Scientist: A phenylalanine on a target helix lies against both a tryptophan and a histidine of our 77-residue minibinder. The target is a DUF2857 domain-containing protein from Enterobacterales.

Its sequence is: MLPTINQAVLSQVIQALKDGNVRYCEALGFDREELNELNALTFEELMHQGNTSAQFLKITINHDVLRKMLVQVRQEQKFQQLVGQAVQLGGSIALIIHYFGISTAEISARRRLMGIHVRQGRNQAPGEEEEAALWNRWQEIKVDNIDSIPALEAMMLLAQERSISLTVVWNLIRQWEKS

The starting binder is: EKRLTLDVEVQGREYEVRVIISPVGGQWIRVEIDIKGDGKADVTFHVDKKDLEEGEITFKELIKVITVNATLAILSQ

Folding the sequences together gives this model.
Amino acid sequence: MLPTINQAVLSQVIQALKDGNVRYCEALGFDREELNELNALTFEELMHQGNTSAQFLKITINHDVLRKMLVQVRQEQKFQQLVGQAVQLGGSIALIIHYFGISTAEISARRRLMGIHVRQGRNQAPGEEEEAALWNRWQEIKVDNIDSIPALEAMMLLAQERSISLTVVWNLIRQWEKS
Amino acid sequence: EKRLTLDVEVQGREYEVRVIISPVGGQWIRVEIDIKGDGKADVTFHVDKKDLEEGEITFKELIKVITVNATLAILSQ
Repeated sequence: MLPTINQAVLSQVIQALKDGNVRYCEALGFDREELNELNALTFEELMHQGNTSAQFLKITINHDVLRKMLVQVRQEQKFQQLVGQAVQLGGSIALIIHYFGISTAEISARRRLMGIHVRQGRNQAPGEEEEAALWNRWQEIKVDNIDSIPALEAMMLLAQERSISLTVVWNLIRQWEKS
Repeated sequence: EKRLTLDVEVQGREYEVRVIISPVGGQWIRVEIDIKGDGKADVTFHVDKKDLEEGEITFKELIKVITVNATLAILSQ
């Protein structure tokens, strides 16, 4: 059963008082006399106060901060999703560091959790026909900067469409763009 | 890379929180928050670099987000 807002705040106040942290309670807006009276209540009396419908708490939402935090959560989710996709599609340690700057230890941990073999020795280069098809597909996508996240997303799409490891796609595209 | 120190008050106690803000991977900004003072990030998150450059998120707003994340991490100890 979820506590009411009153119960949640009163519980934190009572715990803070038992820890000697009166300043926290005063910062919430309680005065010293109120705190003394709350501290003297029995558990049953505290539960009753937390269950009342009396509106002794006013809550204000900082919408600007909340909206920015929601954007940040979505961006972090996208970051983590892209890392996971790169690992799932056979991205090398070098590739993942290049685009995301995460440690080798974190990459290895992700591979273990996802059941990816440490030695991915089955990354066969495509034949000439498949390489040509990949080249044509890449020319259609028109990405300005191969080191950008949009470029990586395009490479992941190609890897998935063609059933070729992401590392092979990345190495080929890097070779082609050096010309 | 920017390094900053924030004083965060949680439950009447002040915590000195160290923050590292770094460019990574060309298009990301990594924010690392150390609430314990041991040099290890307790919270790490990433922000699209373009959002800061184009003003979708101001640096002041980023500091507010960092403060809330630090507060939540301290409460979770």

Colleague: That is the target's Phe79, meeting binder Trp28 and His46. Every structure and binding effect here comes from a computational prediction, with nothing measured.

Scientist: How does the binder mutant E14D compare with the start in predicted affinity?

Colleague: It is predicted to outperform it, and becomes the baseline, our best design so far. On binder strand 2, Glu14 has no lasting target contact, whereas Asp14 forms a salt bridge with target Arg23. Binder Glu9 gains one too. The shorter side chain probably places its negative charge better beside that arginine.

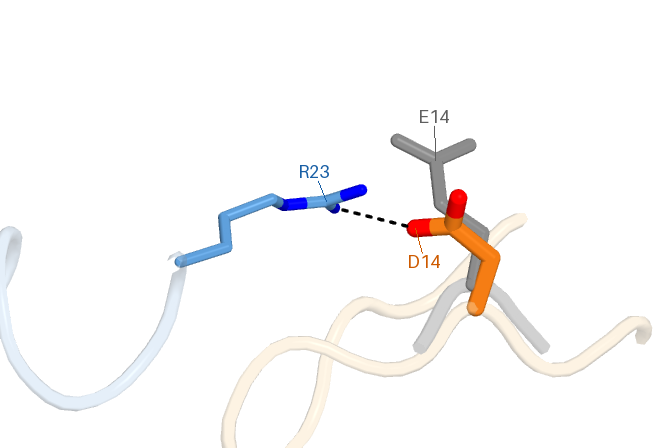
E14D beside target Arg23, with the old side chain gray, the new one orange and target residues blue. In every panel, a dashed line is a polar contact in that particular model; some don't hold up in repeat predictions, and the text doesn't count them.

Scientist: Would R30P hurt how the binder is expected to stick?

Colleague: Yes, it's predicted to hurt badly. Arg30, on binder strand 3, hydrogen-bonds to the backbone of target Phe100 and Gly101. The mutant cannot be placed reliably on the target. Proline cannot donate those bonds and may also distort the strand.

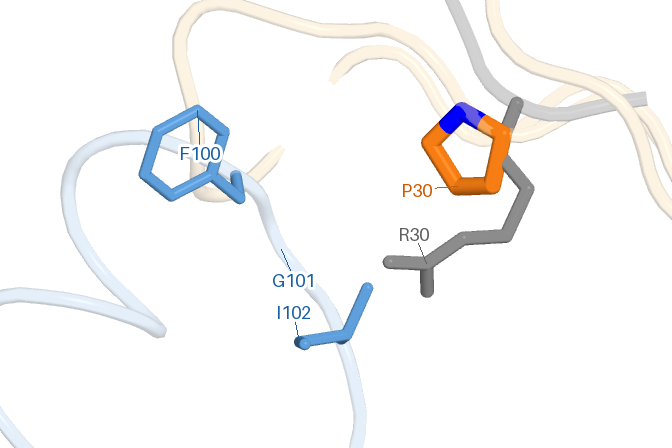
R30P near target Phe100, Gly101 and Ile102.

Scientist: With R30V, would predicted binding get stronger?

Colleague: No, it is expected to weaken. Valine suits a strand, but here it keeps no regular contact with the target. Both substitutions suggest that binder Arg30 is valuable for reaching the target's backbone with hydrogen-bond donors, so it stays.

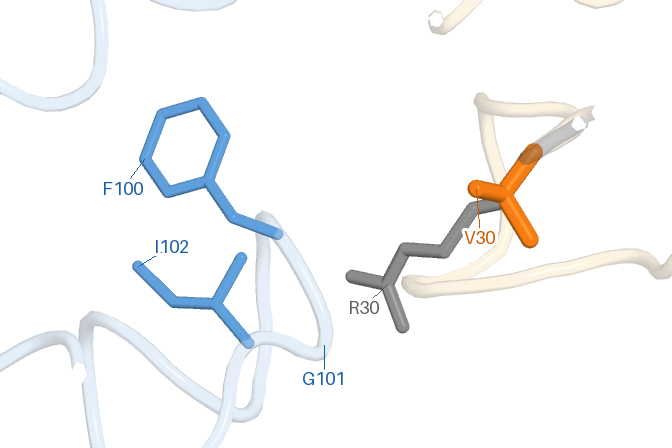
R30V with target Phe100, Gly101 and Ile102.

Scientist: How does R13L compare with the baseline?

Colleague: It falls short in the prediction. Arg13, on binder strand 2, only grazes target Asp19 and Asn21. Leucine rests against target Tyr24, as binder Leu75 now does. However, binder Gln11 loses its contact with that ring and its backbone hydrogen bond to target Asn21, and binder Glu9 loses its salt bridge. The new hydrophobic contacts apparently cost more than they bring.

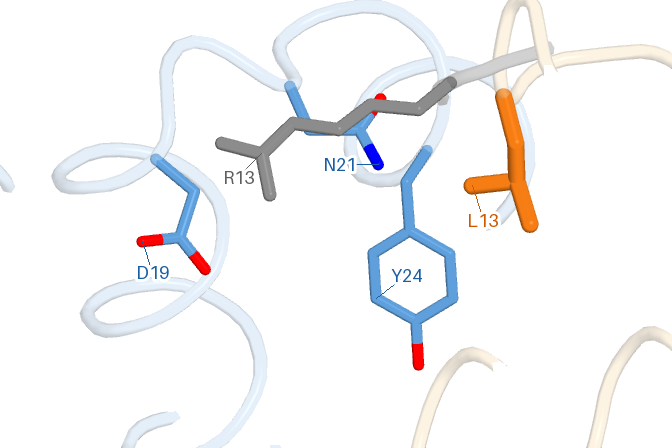
R13L among target Asp19, Asn21 and Tyr24.

Scientist: Would H46Q hurt modelled binding?

Colleague: Yes, it's predicted to. His46, on binder strand 4, hydrogen-bonds to target Glu76 through both backbone and side chain, and leans on target Phe79. Glutamine keeps the backbone bond and the packing but loses the side-chain bond. That may contribute, though contacts also shift elsewhere, including the loss of binder Glu9's salt bridge.

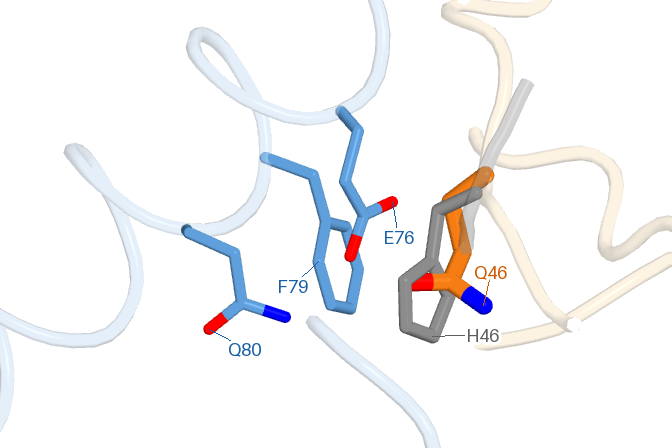
H46Q beside target Glu76, Phe79 and Gln80.

Scientist: If the binder carried Q27Y, would you expect tighter binding?

Colleague: No, predicted binding stays about the same, so the baseline keeps Gln27. This binder loop residue lies against target Ser148 and Ile149. Tyrosine keeps those contacts, touches target Asp147 and hydrogen-bonds to target Asn145. Among other shifts, binder Arg30 loses its bond to target Phe100, which may offset the gains.

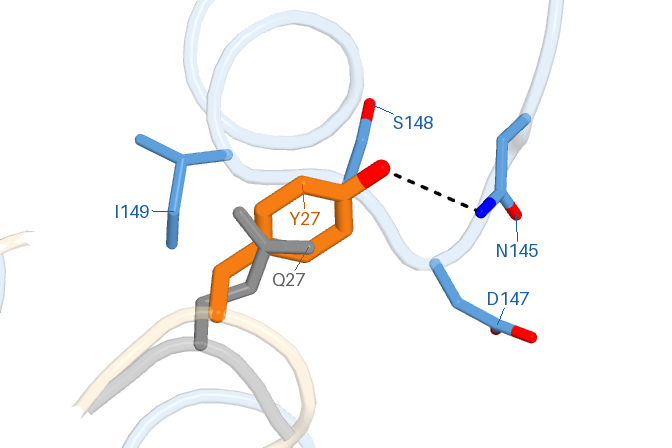
Q27Y with target Asn145, Asp147, Ser148 and Ile149.

Scientist: Where does H46Y stand against the baseline?

Colleague: Far below it in predicted affinity. No dependable bound arrangement emerges, so there are no new contacts to interpret. The larger ring may not fit where histidine meets target Glu76 and Phe79.

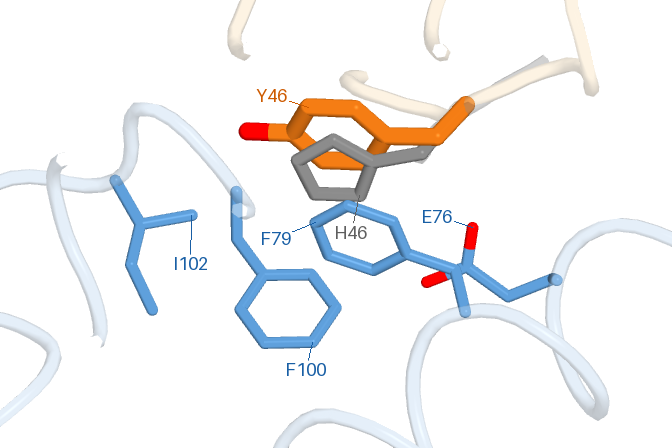
H46Y near target Glu76, Phe79, Phe100 and Ile102.

Scientist: Would V24Q harm the predicted interaction?

Colleague: Yes, it's expected to weaken it. Val24, on binder strand 2, just brushes target Phe100 and Gly101. Glutamine hydrogen-bonds to the backbone of the former and packs against the latter, but binder Arg30 loses its bonds to both. The new polar group seems to compete with a more useful neighbor.

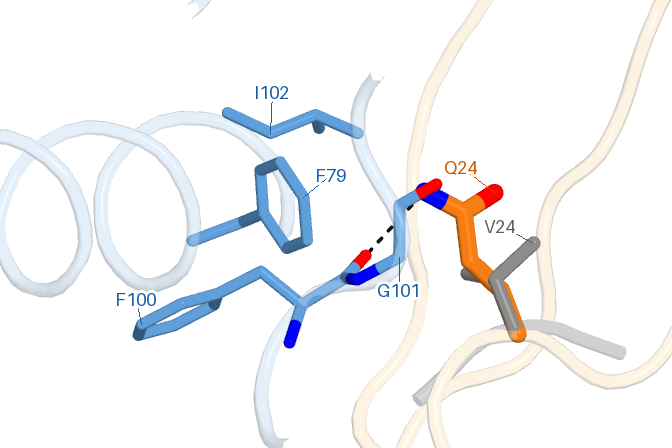
V24Q beside target Phe79, Phe100, Gly101 and Ile102.

Scientist: Would L72D strengthen computed binding?

Colleague: No, it is predicted to change little, and isn't kept. Leu72, on binder helix 2, hardly reaches target Met69, and aspartate finds no stable partner. Binder Arg13 gains a hydrogen bond to target Asp19's backbone, without evident benefit. The mutated position looks peripheral.

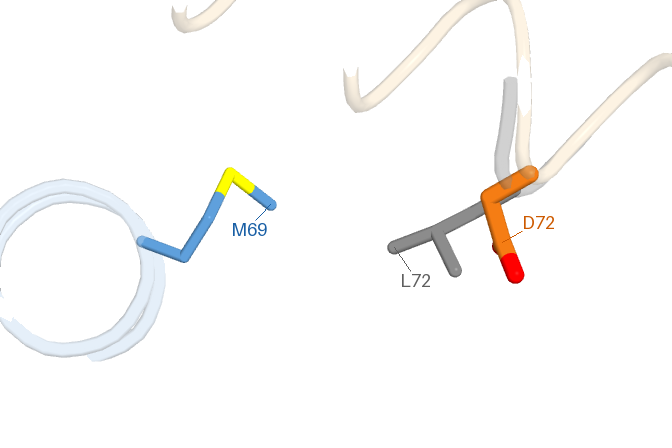
L72D near target Met69.

Scientist: How does D48L compare in predicted affinity?

Colleague: It is computed to outperform the baseline, and is carried forward with E14D. Asp48, on binder strand 4, contacts target Gln75 through a backbone hydrogen bond, while leucine packs against that residue. Backbone bonding needs no acidic side chain, and a nonpolar one plausibly suits the glutamine's methylene groups better.

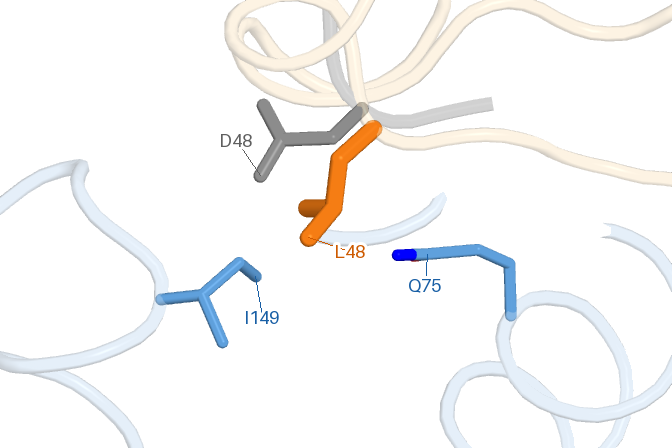
D48L with target Gln75 and Ile149.

Scientist: Is G25L expected to hurt binding?

Colleague: Yes, the predicted loss is large. Gly25, in a binder loop, skims the target from His98 to Gly101. Leucine settles against target His98, and some other contacts appear. But binder Leu48 loses target Gln75, binder Val65 loses target Met69, and binder Glu61 loses its salt bridge to target Lys68. Added bulk, or the loss of glycine's backbone freedom, may shift how the whole binder sits.

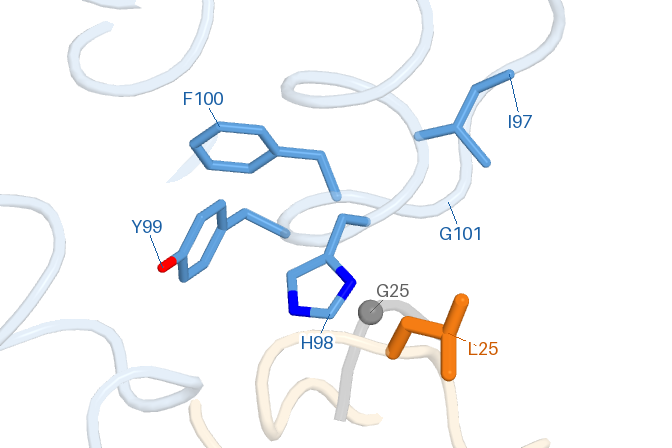
G25L alongside the target stretch from Ile97 to Gly101.

Scientist: With binder Leu48 in place, would H46Y strengthen predicted binding?

Colleague: No, it is expected to weaken sharply. Histidine's contacts with target Glu76 and Phe79 again give way to an uncertain placement. The nearby leucine doesn't appear to help accommodate tyrosine.

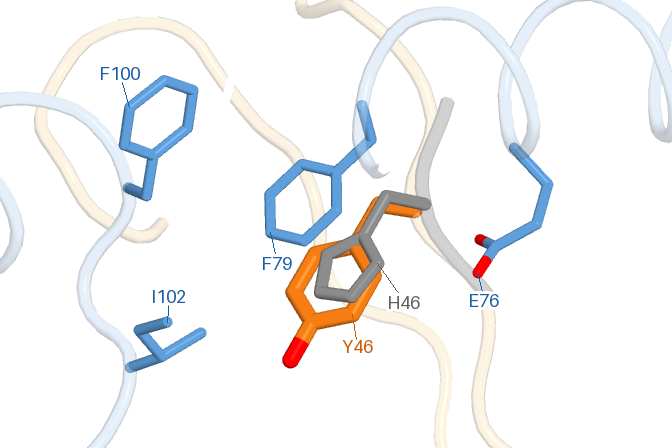
H46Y with target Glu76, Phe79, Phe100 and Ile102.

Scientist: How does K64N measure up to the baseline?

Colleague: It matches it closely in the prediction, so lysine stays. In this baseline, Lys64 on binder helix 2 forms a salt bridge with target Asp64, while asparagine makes no persistent contact. The bridge may be worth little, as is common when water competes for both charges.

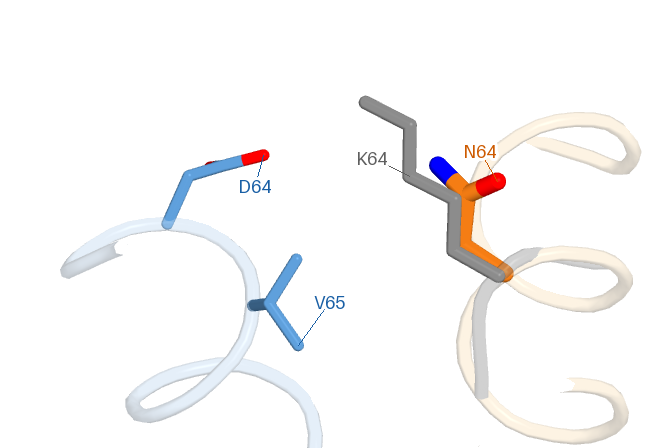
K64N beside target Asp64 and Val65.

Scientist: Would H46R hurt the binder's predicted grip?

Colleague: Yes, it's predicted to hurt a great deal. Arginine keeps the backbone bond to target Glu76 and the packing with target Phe79, and makes a salt bridge to that glutamate. Yet binder Arg30 loses target Gly101, binder Leu48 loses target Gln75, and binder Val65 loses target Met69. Accommodating the longer side chain probably disturbs the wider fit, despite the matching charge.

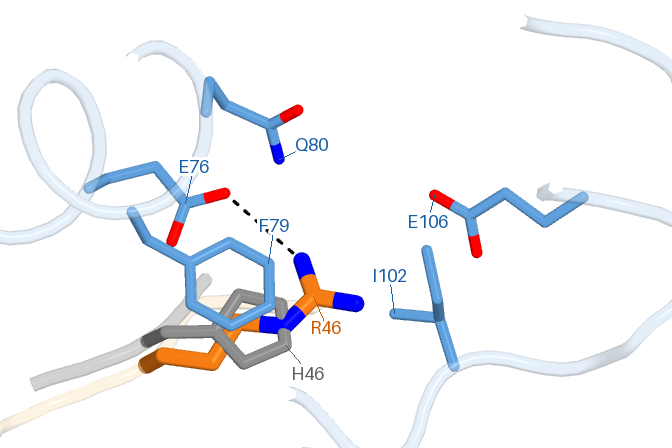
H46R among target Glu76, Phe79, Gln80, Ile102 and Glu106.

Scientist: If the binder carried G26P, would modelled binding get stronger?

Colleague: Yes, it is predicted to strengthen, and the mutation joins the baseline. In the binder loop, Gly26 has no consistent partner, whereas proline nestles against target Tyr99 and Asp147. Binder Gln27 gains a hydrogen bond to that aspartate's backbone, and binder Trp28 trades target Phe100 for target Gln75 and Lys78. Proline may both supply a packing surface and hold the loop in a useful shape.

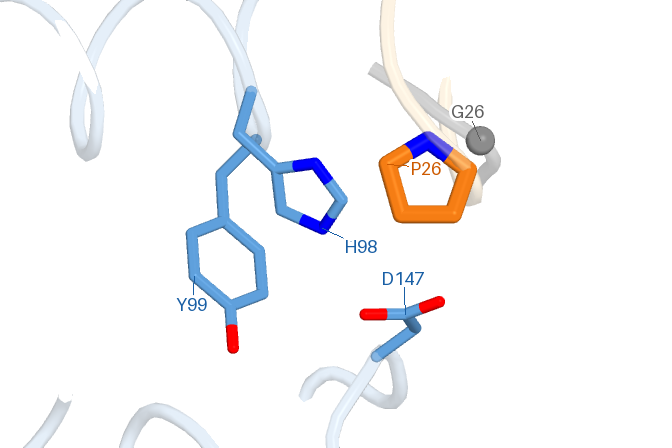
G26P near target His98, Tyr99 and Asp147.

Scientist: How does H46Y compare with this baseline?

Colleague: It is predicted to fall far short. Histidine still engages target Glu76 and Phe79, while the tyrosine mutant has no trustworthy bound position. The same result on three backgrounds suggests a problem with tyrosine itself here.

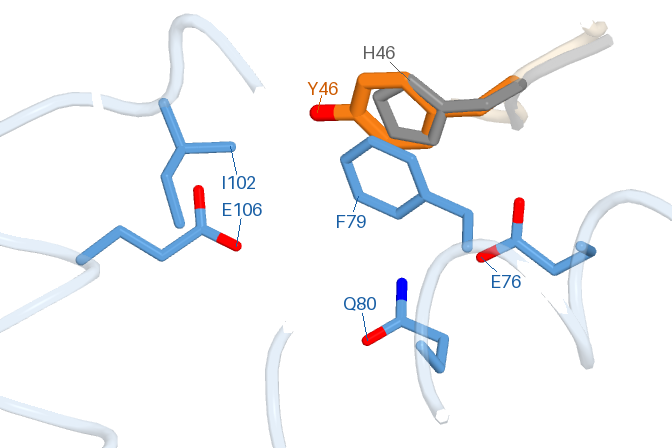
H46Y beside target Glu76, Phe79, Gln80, Ile102 and Glu106.

Scientist: Which design comes out best overall?

Colleague: The one combining E14D, D48L and G26P. It is predicted to bind far better than the start, with a confidently modelled interface.

Its sequence is: EKRLTLDVEVQGRDYEVRVIISPVGPQWIRVEIDIKGDGKADVTFHVLKKDLEEGEITFKELIKVITVNATLAILSQ

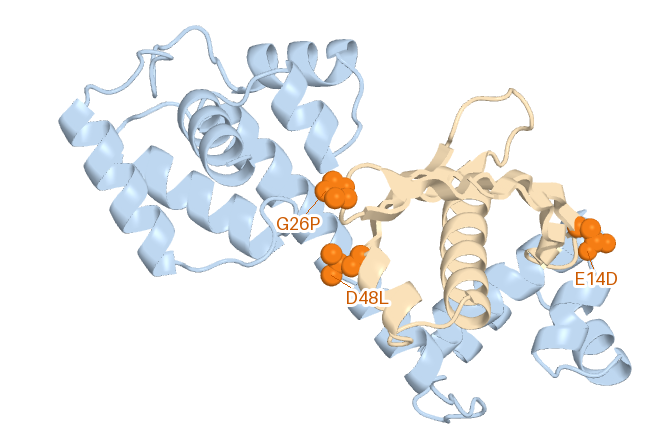
The final complex, with the target pale blue, the binder pale orange and side chains that differ from the start as orange spheres.

Scientist: So what does this target want from a binder?

Colleague: The predictions favor histidine at binder position 46, against target Glu76 and Phe79, and arginine at 30, reaching the backbone of target Phe100 and Gly101. They favor a short acid at binder position 14 for target Arg23, nonpolar leucine at 48 for target Gln75, and proline at 26 for target Tyr99. Binder Trp28, Phe45, Val65 and Val68 supply further packing, though no mutant tests them.

Binder positions 27, 64 and 72 tolerate the substitutions tried, without predicted gain. The predictions disfavor replacing binder His46 or Arg30, adding bulk at binder Gly25, and making new contacts that displace existing polar ones, as R13L and V24Q appear to do.